Nanobody swaps on a cupin surface

The surface this nanobody covers is made mostly of beta strands, with aromatic and aliphatic side chains lying among charged ones. It belongs to a cupin domain-containing protein from Mycobacteriaceae.

Target sequence: MLLAGPASATPGTGVQVETLSKNTVNGVDYIVTQITVAPGGGTGWHYHPGEVFGFIKEGTMTHYGPNCLVDDVFATGVPVKEGVGPGFVHNGRNEGSTPLVMEVVYINPVGTPLSVEVPEPENCTIP

Starting nanobody: EVQLVESGGGVVQPGGSLRLSCVASRIISDFSFFAWYRQTPGNQRDWLATIFGPDIIYYADSVKGRFTVSRDNAKNTVYLQMNSLRPEDTALYYCRDFFSDYWGQGTLVTVSS

The predicted pose of the binder on its target:
């Protein structure tokens, strides 16, 4: 039962997260983070139960969709809008040689996680 | 449907200043996420500045120190103060509301002698 379960879905590799602000209004969390991904690192496979908006402050994010293919590449200054729910599994990786820095805004119902880690897609070698 | 209306563009000499306004049709707050962009014909829109919250503000290197973004929540308005303008700042300027993914029609800035 637990052979391919949550223990294989780590939060990512080379990732540091700093919470810049957190406010709760009418049962909704408004959370701003700065996420730094070292060269060769990545966020891991996950989806978001709430709205997520991002902005690439430094570097470039290679964005992988649920079919294990790159579906977008976000350069410095480019905004990111993620899909909501388990149908929008993705992995953001730093395939460059310098740090990737993202500013991320979560608009999330109180009591739900900011992201839900999932196993990598079938026949996918992207960690 | 959210609408954004940019204004304040015009013709100004090099070294001059202009203040652009972006009025939103929805109530904005300290948690609103806005950015300014500009575009010249035949080119992609260039990101200039982003504001989220009262103290989370970022600028592109090309405008850092010359442009200042600010917000007045009571007026549902985001501003771009542009100082020390150069001919290369001539462009159509847009604001963007990231939560509604909406663009306005823009406001034209022309810097020429």
């Amino acid at each position: 039962m637990l052979l391919a379960g949550p223990a294989s879905a780590t939060p990512g590799t080379g990732v540091q997260v700093e919470t810049l602000s957190k406010n709760t209004v009418n049962g909704v969390d408004y959370i701003v983070t700065q996420i730094t991904v070292a060269p060769g690192g990545g966020t891991g496979w996950h989806y978001h139960p709430g709205e997520v908006f991002g902005f690439i402050k430094e570097g470039t994010m290679t964005h992988y969709g649920p079919n294990c293919l790159v579906d977008d590449v976000f350069a410095t200054g480019v905004p990111v809008k993620e899909g909501v729910g388990p149908g929008f599994v993705h992995n953001g990786r730093n395939e460059g040689s310098t740090p990737l820095v993202m500013e991320v805004v979560y608009i999330n119902p109180v009591g739900t996680p900011l992201s839900v880690e999932v196993p990598e897609p079938e026949n996918c070698t992207i960690p | 449907e959210v609408q954004l209306v940019e204004s304040g563009g015009g013709v100004v000499q090099p070294g001059g200043s202009l203040r652009l306004s972006c009025v939103a049709s929805r109530i904005i707050s300290d948690f609103s996420f806005f950015a300014w962009y500009r575009q010249t014909p035949g080119n992609q829109r260039d990101w200039l500045a982003t504001i989220f919250g009262p103290d989370i503000i970022y600028y592109a290197d090309s405008v850092k120190g010359r442009f200042t973004v600010s917000r007045d929540n009571a007026k549902n308005t985001v501003y771009l103060q542009m100082n020390s303008l150069r001919p290369e700042d001539t462009a159509l300027y847009y604001c963007r509301d990231f939560f509604s993914d909406y663009w306005g029609q823009g406001t034209l800035v022309t810097v020429s002698s």

All structures and binding outcomes here come from computation, with none measured. Numbering runs sequentially along each chain, without an antibody scheme. Every swap is in the binder, and each mutant is built on and compared with the running best, initially the starting nanobody.

Problem: What does Phe33Tyr/Phe99Tyr, in CDR1 and CDR3, do?

Solution: It is predicted to be harmful. Both phenylalanines rest on target Phe53, and the tyrosine version has no reliable pose. A hydroxyl may be awkward to bury there, though either swap could be responsible.

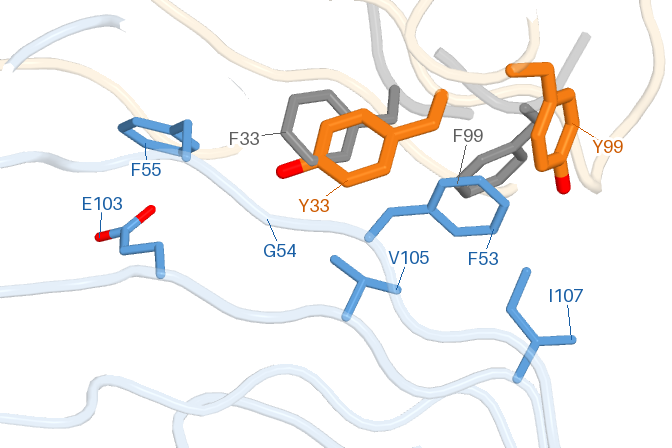
Phe33Tyr/Phe99Tyr near target Phe53 and Phe55, with old side chains gray, new ones orange and target residues blue. Each close-up shows one of several predicted models, with close polar atoms joined by dashes; the text counts only contacts that most of the models share.

Problem: How does Tyr58Met in CDR2 fare?

Solution: The modelled interaction gets weaker. Tyr58 lies against target Lys57 and Glu103 and hydrogen bonds to the glutamate. The mutant cannot be placed with confidence, perhaps because methionine offers this charged patch no comparable polar tip.

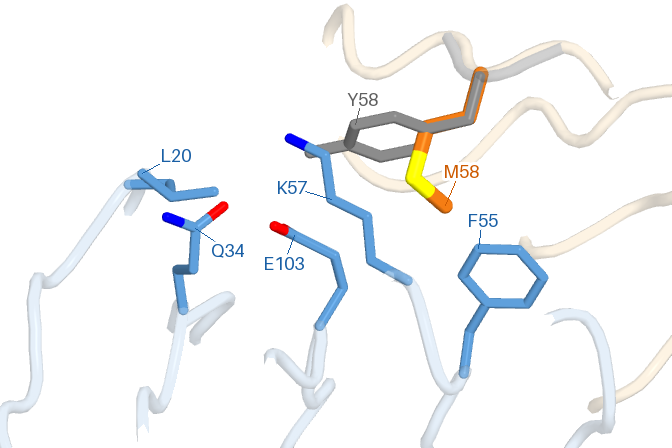
Tyr58Met, overlaid on the earlier pose, near target Lys57 and Glu103.

Problem: What about Phe31Trp/Phe52Tyr/Tyr58Met, across CDR1 and CDR2?

Solution: This mutant is predicted to bind worse, and its pose is uncertain. Originally Phe31 touches target Tyr30, and Phe52 covers target Val32 and Val105. Tyr58Met is unfavorable by itself, so little can be concluded about the other swaps.

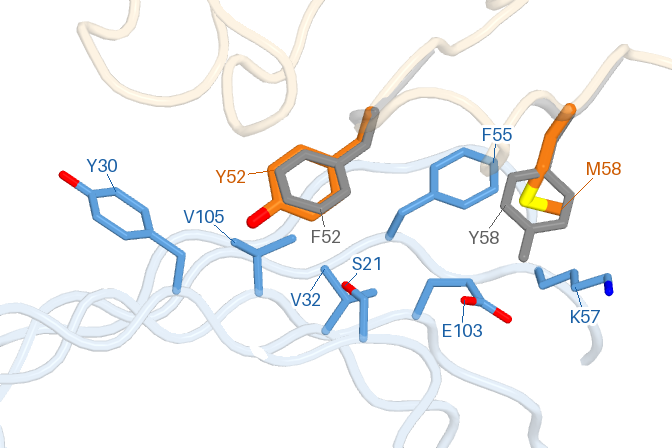
Phe52Tyr and Tyr58Met, overlaid on the earlier pose, near target Val32, Val105 and Glu103.

Problem: What happens with Phe99Arg in CDR3?

Solution: The swap is expected to help, and becomes the running best. Arginine keeps the contact with target Phe53, adds a salt bridge to target Glu51 and makes a backbone hydrogen bond with target Lys81. Binder Tyr58 also reaches target Phe55. Arginine probably suits this spot because its long stem can lie against a ring while its tip meets an acid.

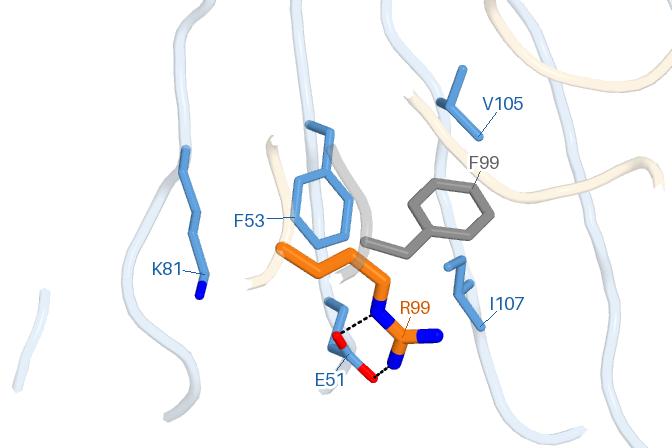
Phe99Arg with target Glu51, Phe53 and Lys81.

Problem: How does the target take Thr50Asp in CDR2?

Solution: The modelled interaction gets much weaker, with no dependable pose. Thr50 sits against target Phe55, and pressing a carboxylate onto that ring likely costs water contacts with nothing in return.

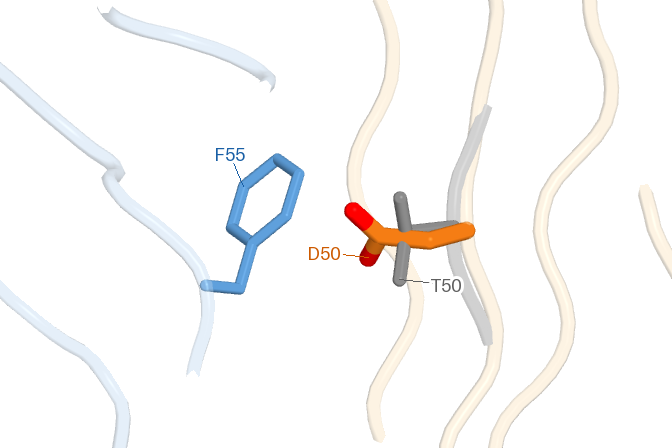
Thr50Asp, overlaid on the earlier pose, beside target Phe55.

Problem: What does Phe33His/Ser100His, in CDR1 and CDR3, do?

Solution: The pair is expected to hurt, and leaves the pose in doubt. Phe33 covers target Phe53 and Val105, while Ser100 has no lasting contact. A polar ring on that greasy patch is a plausible cause, but it is not tested alone.

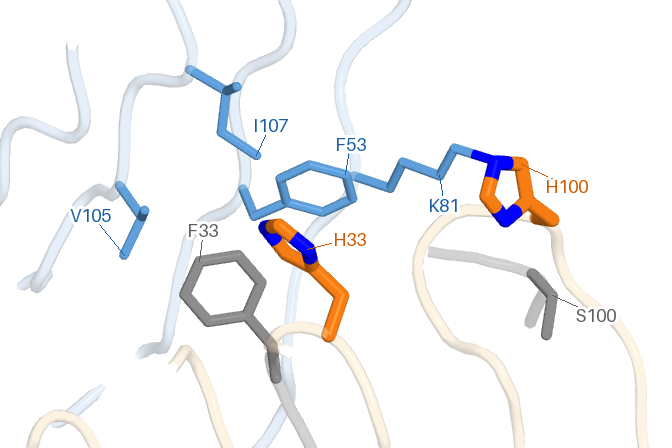
Phe33His/Ser100His near target Phe53, Val105 and Lys81.

Problem: How does Ser29Phe in CDR1 fare?

Solution: It is predicted to be harmless but no real gain, so it is not kept. Neither side chain steadily touches the target, although nearby binder Phe31 picks up target Val25.

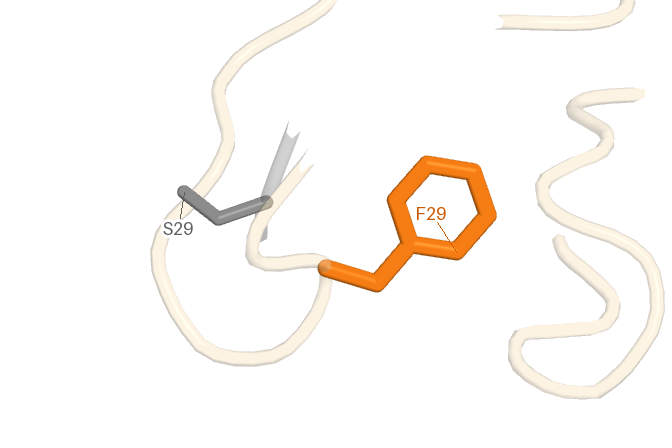
Ser29Phe, with no target residue close enough to draw.

Problem: What happens with Arg99Glu in CDR3?

Solution: The mutant is predicted to bind worse. Glutamate loses the salt bridge to target Glu51, the packing on target Phe53 and the backbone hydrogen bond, and only grazes target Lys81. It may also be repelled by Glu51.

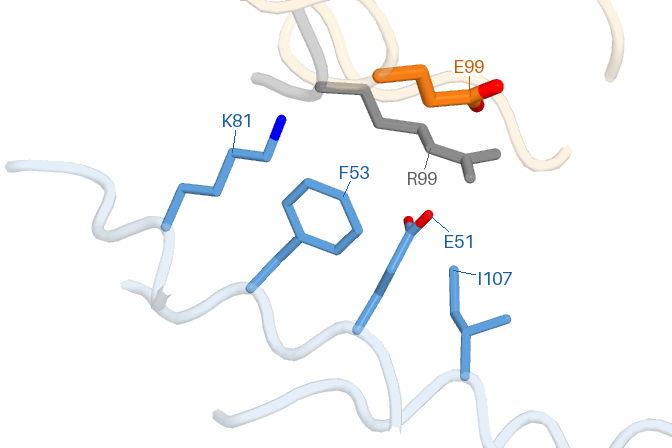
Arg99Glu with target Glu51, Phe53 and Lys81.

Problem: What about Phe98Gly, next door in CDR3?

Solution: This is predicted to be very harmful, and no trustworthy pose emerges. Phe98 leans on target Pro79. Glycine removes that nonpolar surface and may also loosen the loop that presents Arg99.

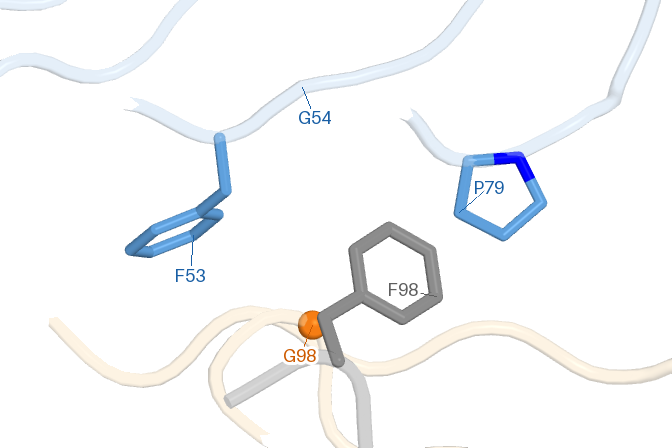
Phe98Gly near target Phe53 and Pro79.

Problem: What does Phe33Leu/Asp55Tyr/Tyr58Arg, across CDR1 and CDR2, do?

Solution: The modelled interaction gets stronger, making this the running best. Leu33 keeps target Phe53 and trades target Val105 for Phe55. Binder Tyr55 meets target Ser21 and hydrogen bonds to target Asn23, where aspartate had no steady partner. Arg58 gives up the tyrosine's packing but forms a salt bridge with target Glu103, despite the like charge of target Lys57 nearby. Binder Ile56 also replaces Trp47 on target Phe55. The credit cannot be divided among the swaps.

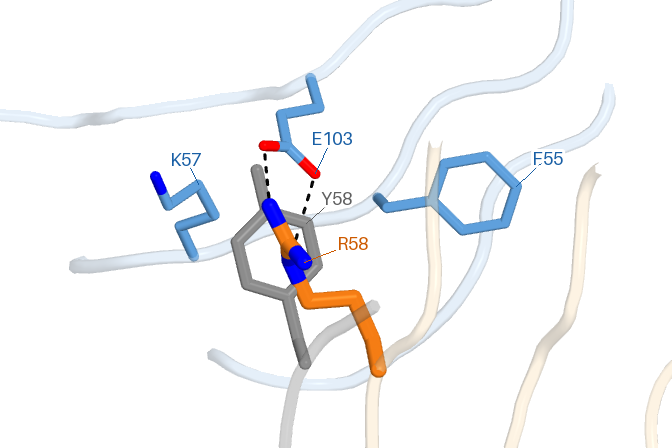
Tyr58Arg with target Phe55, Lys57 and Glu103.

Problem: How does Leu33Tyr in CDR1 fare?

Solution: It is expected to hurt. Tyrosine still touches target Phe53, but position 33 loses target Phe55, as do binder Thr50 and Ile56, while Trp47 regains it. The bulkier, more polar side chain seems to disturb the packing around that ring.

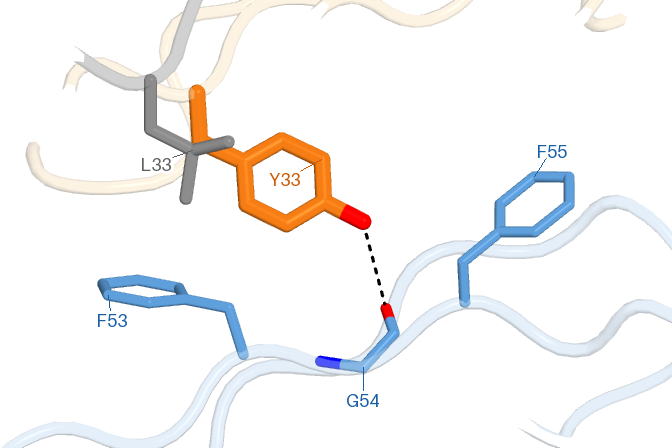
Leu33Tyr with target Phe53, Gly54 and Phe55.

Problem: What happens with Phe31Gln/Arg58His/Asp101Ser, one swap in each CDR?

Solution: The mutant is predicted to bind worse. Gln31 hydrogen bonds to target Tyr30 but gives up packing against target Asn23, Val25 and Tyr30. His58 loses the salt bridge to target Glu103, and Ser101 loses the one to target Lys81. The binder shifts, taking Leu33 and Thr50 off target Phe55, and new framework contacts apparently do not compensate.

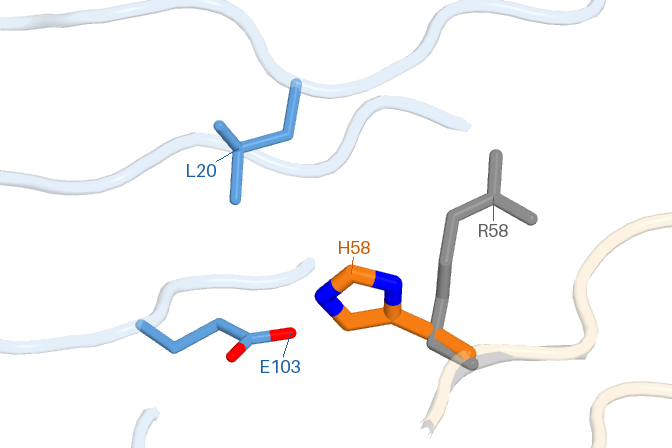
Arg58His near target Leu20 and Glu103, with the old binder overlaid on the new pose.

Problem: What about Ser29Phe/Ser100His, in CDR1 and CDR3?

Solution: The pair is predicted to be helpful and becomes the running best. Phe29 now reaches target Tyr30, while His100, like serine, makes no steady contact. Binder Phe98 gains target Val78, and Arg99 packs against target Glu51. Ser29Phe alone was neutral in an earlier design, so the gain may depend on His100 or on the swaps kept since.

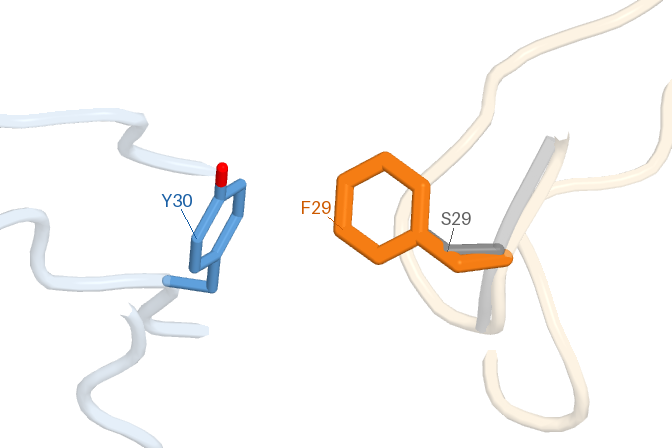
Ser29Phe beside target Tyr30.

Problem: What does Leu33Ile/Phe52Leu/Tyr55Ser, across CDR1 and CDR2, do?

Solution: This mutant is predicted to bind far worse, and its pose moves. Ile33 keeps target Phe53 but loses Phe55, and Leu52 still touches target Val105. Ser55 drops the tyrosine's contacts with target Ser21, Asn23 and Val32. Binder Phe29, Trp47 and Ile56 lose packing too, suggesting a looser fit overall.

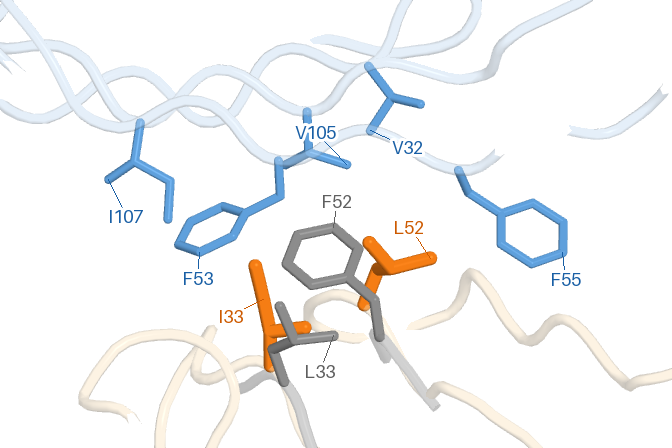
Leu33Ile and Phe52Leu near target Phe53, Phe55 and Val105.

Problem: How does Phe98Leu/Arg99Phe in CDR3 fare?

Solution: It is expected to hurt badly, and the binder finds no convincing pose. Phe98 had covered target Phe53, Val78 and Pro79, and Arg99 had paired with target Glu51. Undoing the favorable Phe99Arg probably contributes, which leaves leucine's own effect unknown.

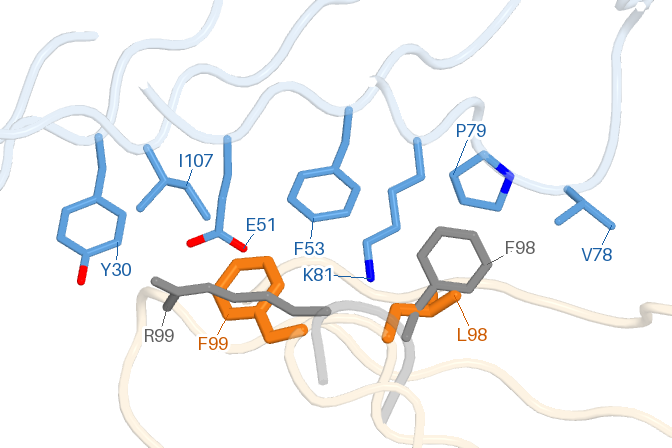
Phe98Leu/Arg99Phe, overlaid on the earlier pose, near target Glu51, Phe53 and Pro79.

Problem: What happens with Phe29Gly/Tyr55Ser, in CDR1 and CDR2?

Solution: The modelled interaction gets weaker. Gly29 cannot reach target Tyr30, and Ser55 only brushes target Val32, losing target Ser21 and Asn23. The pose slides, pulling binder Leu33 and Ile56 off target Phe55. The two rings may have been steadying the interface from its edge.

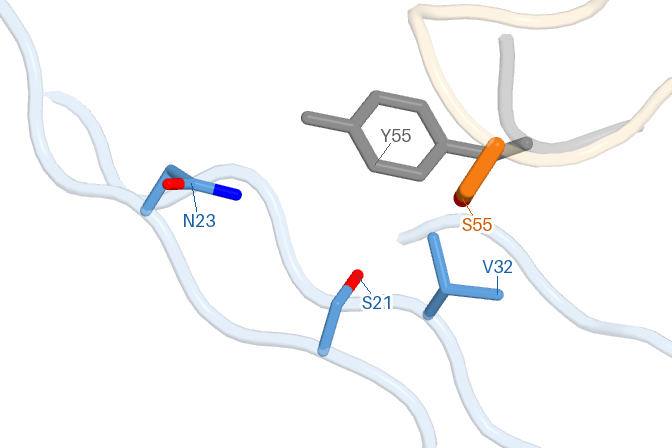
Tyr55Ser with target Ser21, Asn23 and Val32.

Problem: What about Leu33Phe/Tyr55Asp/Arg58Phe, across CDR1 and CDR2?

Solution: The set is predicted to be very harmful. Phe33 lies on target Val105 and Ile107 instead of Phe53 and Phe55, and Asp55 has no steady partner. Phe58 packs against target Phe55, Lys57 and Glu103 but cannot form arginine's salt bridge. These swaps largely reverse an earlier gain, again without isolating a cause.

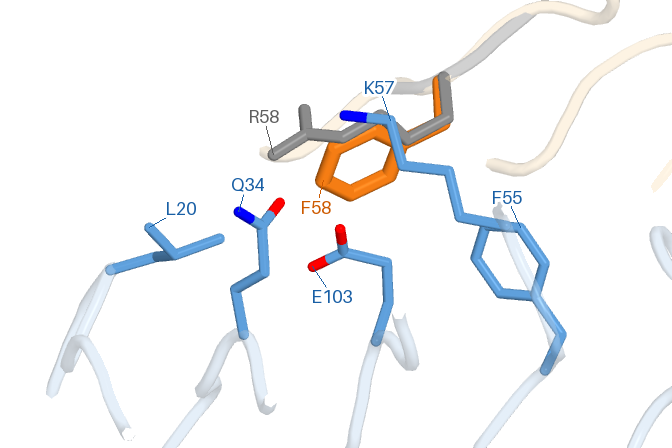
Arg58Phe near target Phe55, Lys57 and Glu103, with the old binder overlaid on the new pose.

Problem: What does Phe31Arg/Tyr55Phe/Arg99Pro, one swap in each CDR, do?

Solution: The mutant is predicted to bind much worse and has no reliable pose. Arg31 puts a charge where a ring met target Val25 and Tyr30. Binder Phe55 lacks a hydroxyl for target Asn23, and Pro99 cannot pair with target Glu51 and may distort the loop. Any of these could contribute.

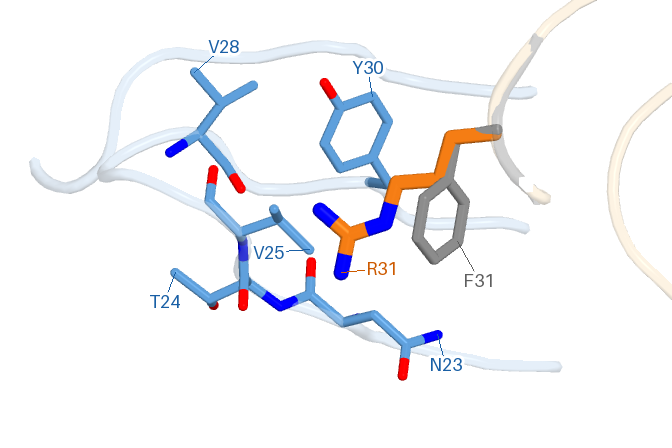
Phe31Arg, overlaid on the earlier pose, near target Asn23, Val25 and Tyr30.

Problem: How does Ile57Thr/Phe98Ile, in CDR2 and CDR3, fare?

Solution: The modelled interaction gets much stronger, and both swaps are kept. Binder position 57 has no steady contact before or after. Ile98 holds target Pro79 but releases target Phe53 and Val78. The pose shifts, bringing binder Phe31 to target Val105, Leu33 to target Gly54 and Trp47 to target Pro79. Binder Phe29 leaves target Tyr30, and Phe31 leaves target Asn23 and Val25. A smaller residue at 98 may let the binder settle more snugly, but the contacts do not show which swap matters.

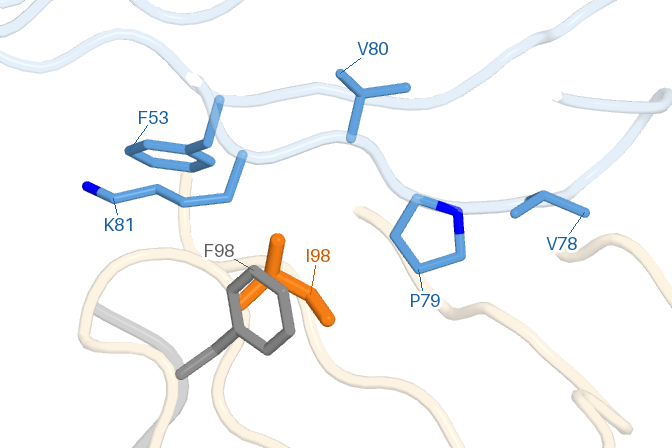
Phe98Ile with target Phe53, Val78 and Pro79.

That mutant is the best overall. It carries Ser29Phe/Phe33Leu/Asp55Tyr/Ile57Thr/Tyr58Arg/Phe98Ile/Phe99Arg/Ser100His, has a confidently modelled interface and is predicted to bind far better than the start.

Final nanobody: EVQLVESGGGVVQPGGSLRLSCVASRIIFDFSLFAWYRQTPGNQRDWLATIFGPYITRYADSVKGRFTVSRDNAKNTVYLQMNSLRPEDTALYYCRDIRHDYWGQGTLVTVSS

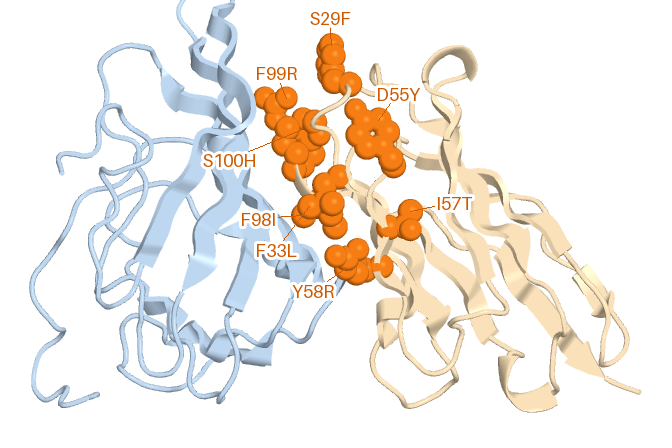
The final complex, with the target pale blue, the binder pale orange and side chains changed from the start as orange spheres.

The predictions favor close, mostly nonpolar packing over target Phe53 and Phe55. Binder Leu33 spans both rings, while Thr50, Phe52, Ile56 and Arg58 gather around target Phe55. Binder Phe31 covers target Tyr30 and Val105, and framework Trp47 lies along target Gly77 to Pro79. Position 98 does well with a hydrophobic side chain against that proline, isoleucine in the best design.

Arginine at binder position 99, pairing with target Glu51 while lying on Phe53, is the best-supported single gain. Position 58 seems to prefer a long side chain with a polar tip, and tyrosine at 55 accompanies the better designs. Their partners depend on the pose, however: in the final model Arg58 hydrogen bonds to the backbone of target Lys57 instead of pairing with Glu103, and Tyr55 shows no steady contact.

The predictions argue against an acid at binder position 50 or 99, glycine at 98, methionine at 58 and tyrosine at 33.